Tuning a minibinder against a DUF1857-domain protein

How do you cover a surface where nonpolar side chains, exposed backbone and flexible charges sit side by side? That is the problem at this site on a DUF1857-domain-containing protein from leotiomyceta. Loops rich in valine, proline and glycine lie beside a helix bearing lysines and glutamates, and any polar group a binder buries there needs a partner to replace its water.

Target sequence: MVTLHLAYTAPINPLSTTPVLTHAQVWAGLQRKIRFAQEFVPVIASCSVLSEEDGVVTRDVVFKPGVGPKEKAREVVRGFGTSWVDFEQEDGSVVKNVISDGADGALYMTYAFEFRFPDLREGSAEAEAQREKLKGTSKMAVEKSIETIRQMVLDGRIKE

Starting minibinder, 74 residues: QELTSSEMYDRFSEAFDRYLAAYKKAKTGGEAEKAEARRLMKEMYARFPELFPFFGFEVKSDAEADADFDSNLQ

Backbone model:
Amino acid sequence: MVTLHLAYTAPINPLSTTPVLTHAQVWAGLQRKIRFAQEFVPVIASCSVLSEEDGVVTRDVVFKPGVGPKEKAREVVRGFGTSWVDFEQEDGSVVKNVISDGADGALYMTYAFEFRFPDLREGSAEAEAQREKLKGTSKMAVEKSIETIRQMVLDGRIKE
Amino acid sequence: QELTSSEMYDRFSEAFDRYLAAYKKAKTGGEAEKAEARRLMKEMYARFPELFPFFGFEVKSDAEADADFDSNLQ
Repeated sequence: MVTLHLAYTAPINPLSTTPVLTHAQVWAGLQRKIRFAQEFVPVIASCSVLSEEDGVVTRDVVFKPGVGPKEKAREVVRGFGTSWVDFEQEDGSVVKNVISDGADGALYMTYAFEFRFPDLREGSAEAEAQREKLKGTSKMAVEKSIETIRQMVLDGRIKE
Repeated sequence: QELTSSEMYDRFSEAFDRYLAAYKKAKTGGEAEKAEARRLMKEMYARFPELFPFFGFEVKSDAEADADFDSNLQ
């Protein structure tokens, strides 16, 4: 059993991008991702909010057919002000999505990952290889989420 | 020259669409259709191992992938 931790940060508004996203627009994008995950993730067919109370959303994500052994997964999603969201998986893995100011005065998005791998041994070559794959995963996850939110502002799906 | 995140996501989406089309044929087809869908599934796992942890899936061995495929066709 090994648990891997890593994080990746990307600028929310890289140079020459339009529109320039505000904190409120990015937060609205994360709120949309919580409830309409299928708009962000190609393998997801639908997302159903089971309960929502005190900033905690319990949801079922239904996958498109032929993907893995699961037809669905249940997640508990916790919001913390308008600063970050924790997505807790059934196996106890957590993905944190953070909206942050940077020292340059710009906005940044960080995803921080805590992933459980019961079949990997700590310090093994296999565990190190998995960590390298997750670096690529984190980069893609952050950058694609920002791009998706920007598109949703452009086409009016996000009105903030 | 590395692919951008957007290019990687687009390549995955294309591979997934091809797999899904083959999977649909396999549900009502014979062994040839099932073999093609299984091949595309394994190819997708091998080409895009970084994306499966992001979606909450584990990277699968060939045996596990075969078992998932067989279960999904039931």

All structures and binding changes here are computed by a model, not measured. Substitutions are always in the binder, and each step is made on the running best and compared with it.

Step 1 is F to Y at position 16, in helix 1, where the phenylalanine rests against target V43, K64 and V67. The substitution is predicted to be beneficial and is carried forward. Tyrosine keeps that packing and adds hydrogen bonds to the backbone of target K64 and P65, which likely explains the gain.

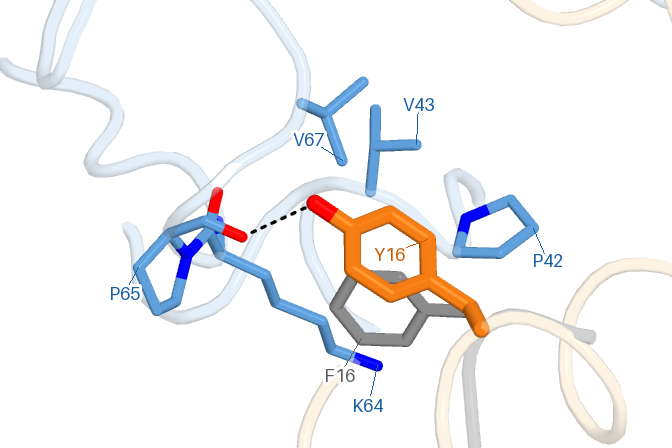
F to Y at position 16, with the old side chain gray, the new one orange, and target residues including K64 and P65 blue. The close-ups each come from a single predicted structure, whose polar contacts are dashed; only those that persist from model to model count as bonds in the text.

Step 2 is F to L at position 55, a helix 3 residue touching target V41, I44 and F63. The prediction is neutral, so the running best stands. Leucine only grazes target K70, while binder Y45 picks up target V67. Such adjustments may offset the missing ring.

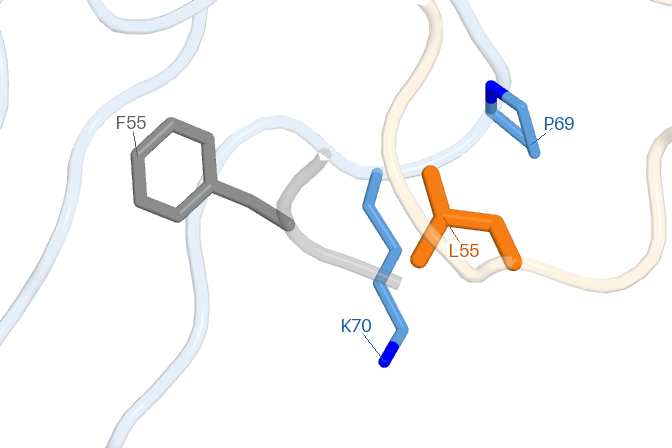
F to L at position 55 near target P69 and K70, with the old binder laid onto the new pose.

Step 3 tries S to W at position 6, where the helix 1 serine hydrogen-bonds to target K144. This is predicted to be strongly deleterious. No reliable bound arrangement emerges, perhaps because a bulky indole cannot fit this charged edge.

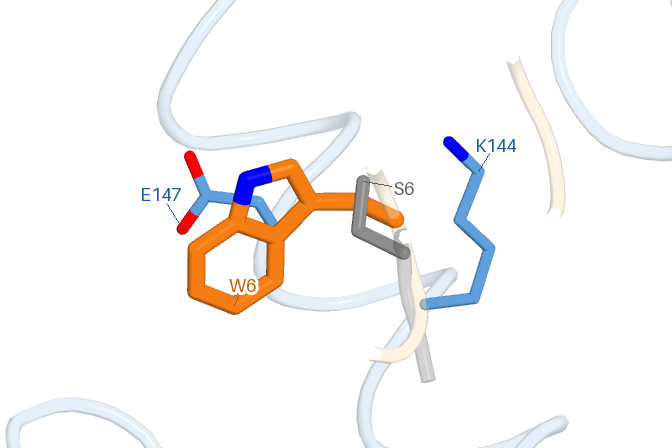
S to W at position 6, with target K144 and E147.

Step 4 makes E to Y at position 50, in helix 3. The glutamate lies against target K133, G136 and M140, and its backbone hydrogen-bonds to target T137. The predicted effect is neutral, and the glutamate stays. Tyrosine reproduces all these contacts, suggesting that they do not need a negative charge.

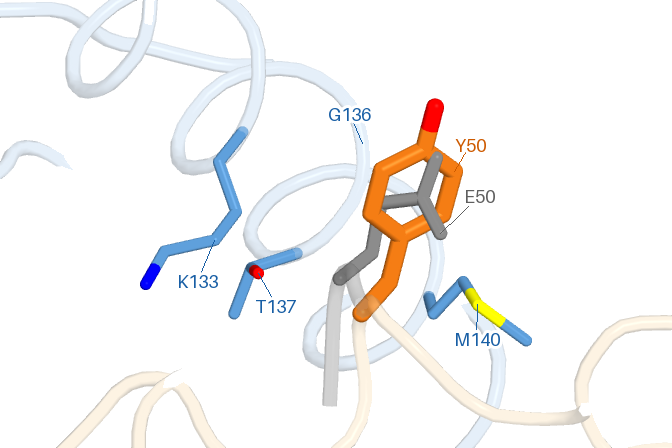
E to Y at position 50, with target K133, G136, T137 and M140.

Step 5 replaces the same glutamate along the target helix, with E to L at position 50. This too is predicted to be neutral and is set aside. Leucine preserves the packing and the backbone bond, so the position seems to accept quite different side chains.

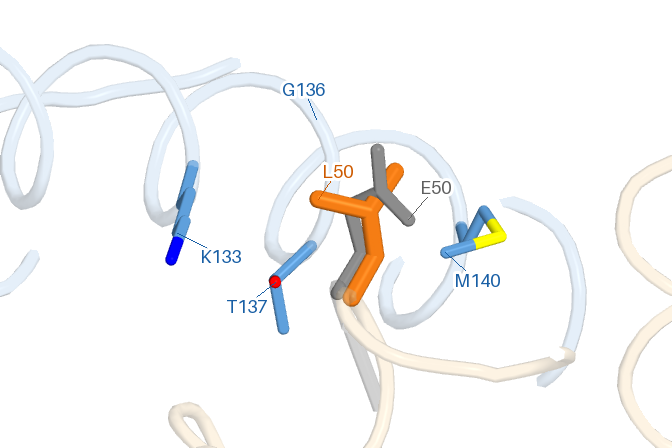
E to L at position 50, with target K133, G136, T137 and M140.

Step 6 combines Y to Q at position 16, Y to A at position 19 and F to I at position 54. The two helix 1 tyrosines hydrogen-bond to the target backbone from K64 to G66, while binder F54, in helix 3, touches target V41, T137 and A141. Together they are predicted to be strongly deleterious, and the binder cannot be placed with confidence. Losing both tyrosines' hold on the loop is a plausible cause, though the substitutions are not separated.

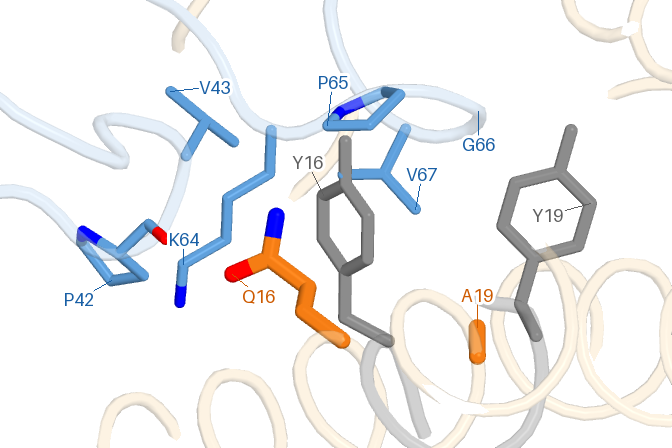
Y to Q at position 16 and Y to A at position 19, with target P42, V43 and K64 through V67.

Step 7 is Y to K at position 19 alone, where the tyrosine covers target G66 and bonds to its backbone. The prediction is strongly deleterious, again with no trustworthy complex. Glycine leaves backbone exposed for a flat ring to lie on, and a flexible, charged lysine is probably a poor replacement.

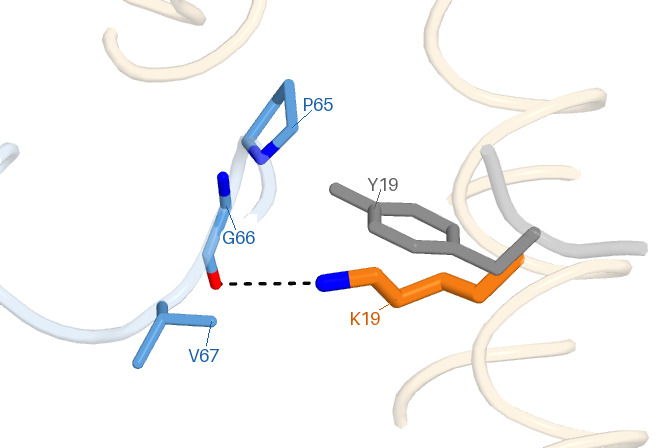
Y to K at position 19, with target P65, G66 and V67.

Step 8 brings D to E at position 17, F to R at position 57 and E to I at position 58. Binder D17, in helix 1, brushes target K64. In a binder loop, F57 contacts target F63 and V67 through K70, and binder E58 touches target F117 near the like charge of target D119. The set is predicted to be neutral and is not kept. The new glutamate has no stable partner, arginine touches only target P69, and isoleucine meets target L120. Relief of charge repulsion might balance the lost aromatic packing.

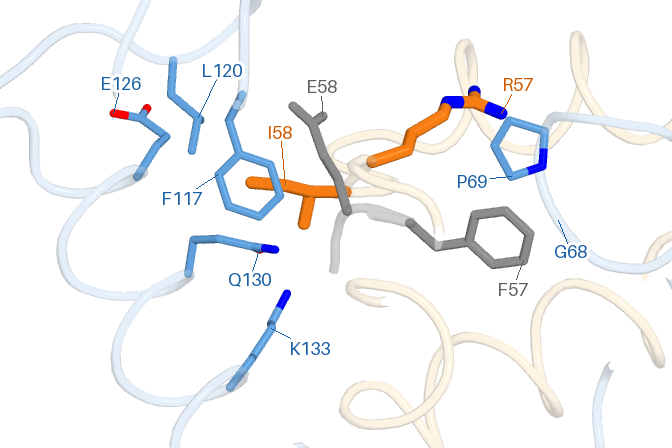
F to R at position 57 and E to I at position 58, with target residues including P69, F117 and L120.

Step 9 is P to M at position 53, in helix 3, where proline scarcely reaches target F115, Q130, K133, L134 and T137. It is predicted to be strongly beneficial and joins the running best. Methionine settles against target Q130, K133 and L134, and binder D17 gains a salt bridge to target K64. The long, flexible side chain probably fills space that proline leaves empty.

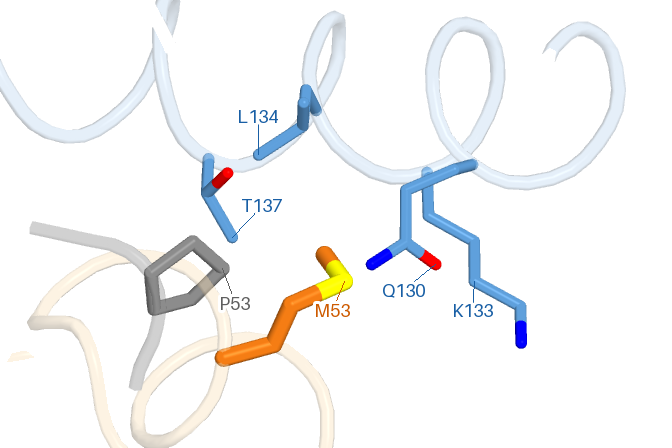
P to M at position 53, with target Q130, K133, L134 and T137.

Step 10 moves next door, with F to P at position 54. The ring now contacts target F113, F115, T137 and A141. The prediction comes out neutral, leaving the running best unchanged. Proline still touches target F115 and T137 and makes a backbone hydrogen bond to target Q89, while binder E50 regains its bond to target T137. These gains may compensate for the smaller side chain.

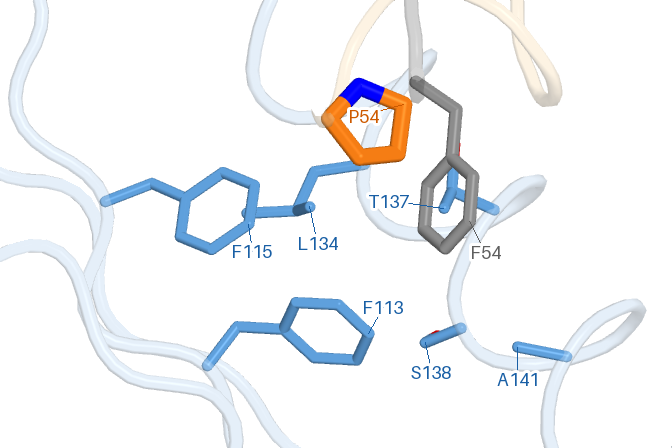
F to P at position 54, with target residues including F113, F115, T137 and A141.

Step 11 joins S to Q at position 5, Y to F at position 16 and N to R at position 72. Binder S5, in helix 1, touches target M140 and hydrogen-bonds to target E143. Binder Y16 and N72, the latter in helix 4, bond to the target loop's backbone. The combination is predicted to be deleterious. Glutamine retains only target M140, phenylalanine packs without hydrogen bonds, and arginine bonds to target G68 in place of G66. Step 1 suggests that the missing tyrosine hydroxyl accounts for some of the loss.

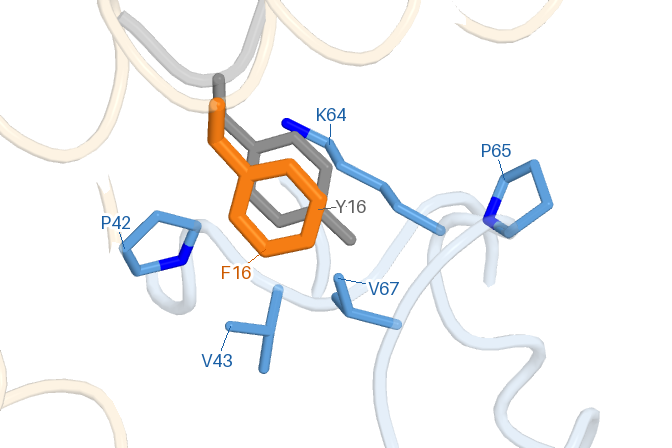
Y to F at position 16, with target P42, V43, K64, P65 and V67.

Step 12 makes S to Y at position 5, Y to V at position 9 and F to Y at position 55. The serine bonds to target E143, the helix 1 tyrosine spans target P42, M140, A141 and K144, and the phenylalanine covers target V41 through V43. The predicted result is deleterious, and the binder shifts. Its Y5 meets target K144 and E147, its V9 hardly reaches target P42, and its Y55 enters a patch around target F63, hydrogen-bonding to target E75. Losing the broad contact at position 9 may matter, but no single substitution can be blamed.

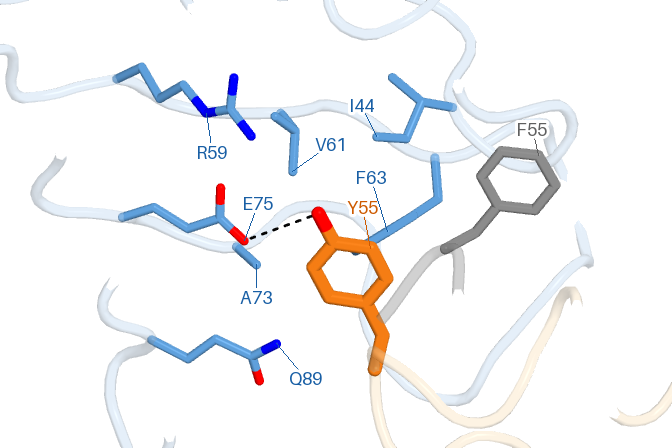
F to Y at position 55 near target I44, F63 and E75, with the old binder laid onto the new pose.

Step 13 is M to Y at position 53, replacing the methionine that lies against target Q130, K133 and L134. This is predicted to be strongly deleterious. Tyrosine holds only target K133, so its rigid ring presumably cannot follow the surface as methionine does.

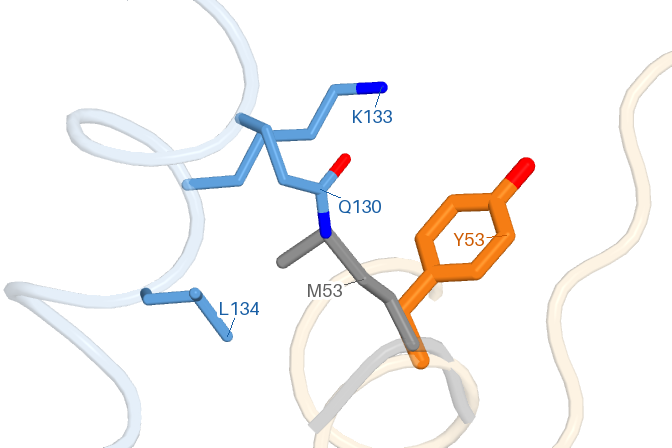
M to Y at position 53, with target Q130, K133 and L134.

Step 14 combines Y to L at position 16, F to L at position 52 and F to P at position 54. The tyrosine touches target V43, K64 and V67 and bonds to the loop backbone. In helix 3, binder F52 touches target V67, and binder F54 meets target F113, F115, T137 and A141. The trio is predicted to be strongly beneficial and becomes the running best. Binder L16 nestles against target P42, V43 and V67, binder L52 makes only glancing contact, and the proline sits on target F115 and T137. Proline alone is neutral in step 10, which points to one or both leucines or a joint effect. The contacts do not explain so large a gain.

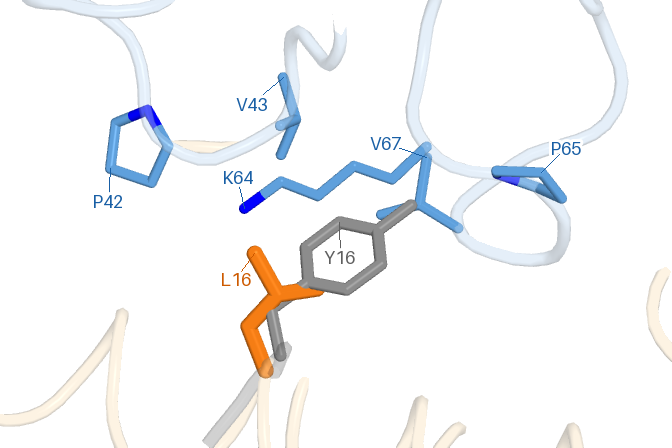
Y to L at position 16, with target P42, V43, K64, P65 and V67.

Step 15 is N to S at position 72, where asparagine hydrogen-bonds to the backbone of target G66 and G68. With a neutral prediction, it is not carried forward. Serine makes no lasting target contact, suggesting that those bonds contribute little.

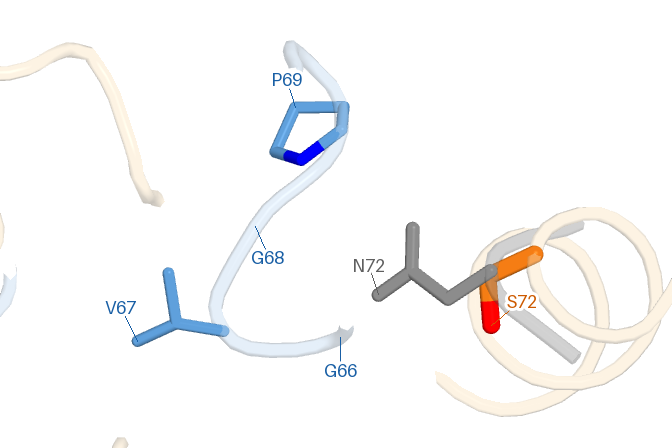
N to S at position 72, with target G66 through P69.

Step 16 is P to W at position 54, where proline rests on target F115 and T137. The substitution is predicted to be deleterious. Tryptophan reaches further, adding target Y111, F113, L134, S138 and A141, but binder L16, P49 and E50 each lose packing. Its bulk may disturb the fit elsewhere.

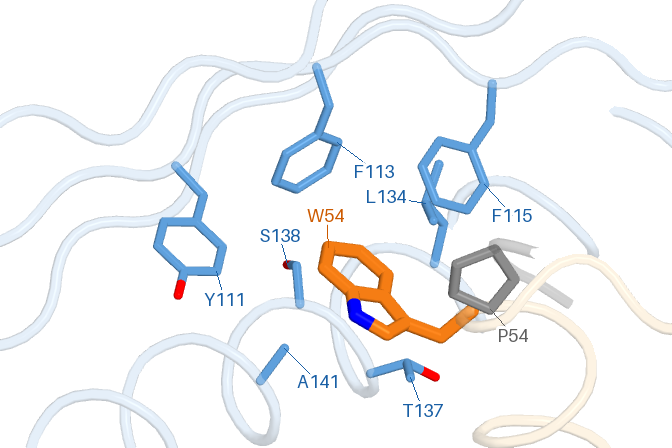
P to W at position 54, with target residues including Y111, F113, F115 and T137.

The best design overall comes from step 14 and is predicted to bind far better than the start. It carries F to L at position 16, F to L at position 52, P to M at position 53 and F to P at position 54.

Final sequence: QELTSSEMYDRFSEALDRYLAAYKKAKTGGEAEKAEARRLMKEMYARFPELLMPFGFEVKSDAEADADFDSNLQ

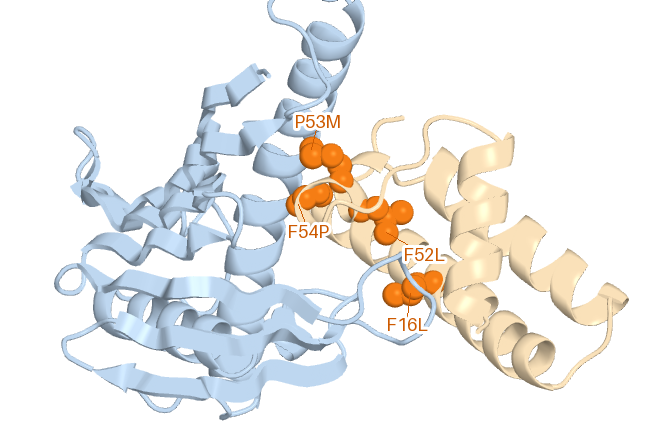
The whole final complex, with the target pale blue, the binder pale orange and side chains that differ from the start as orange spheres.

The predictions favor a binder that holds both the target's loops and its neighboring helix. On the loops, they favor tyrosine at binder position 19, over target G66. At position 16, tyrosine beats phenylalanine, while the best design uses leucine together with binder L52 and P54. On the helix, they favor flexible methionine at position 53, against target K133 and L134. The best design also keeps small polar serines at 5 and 6 beside the target's glutamates, and a tyrosine at 9 bridging loop and helix, although positions 5 and 9 are never varied alone.

Binder positions 50 and 72 look tolerant, and 55 accepts leucine. The predictions argue against lysine at 19, tyrosine at 53 and tryptophan at 6 or 54, even where the larger ring touches more of the target.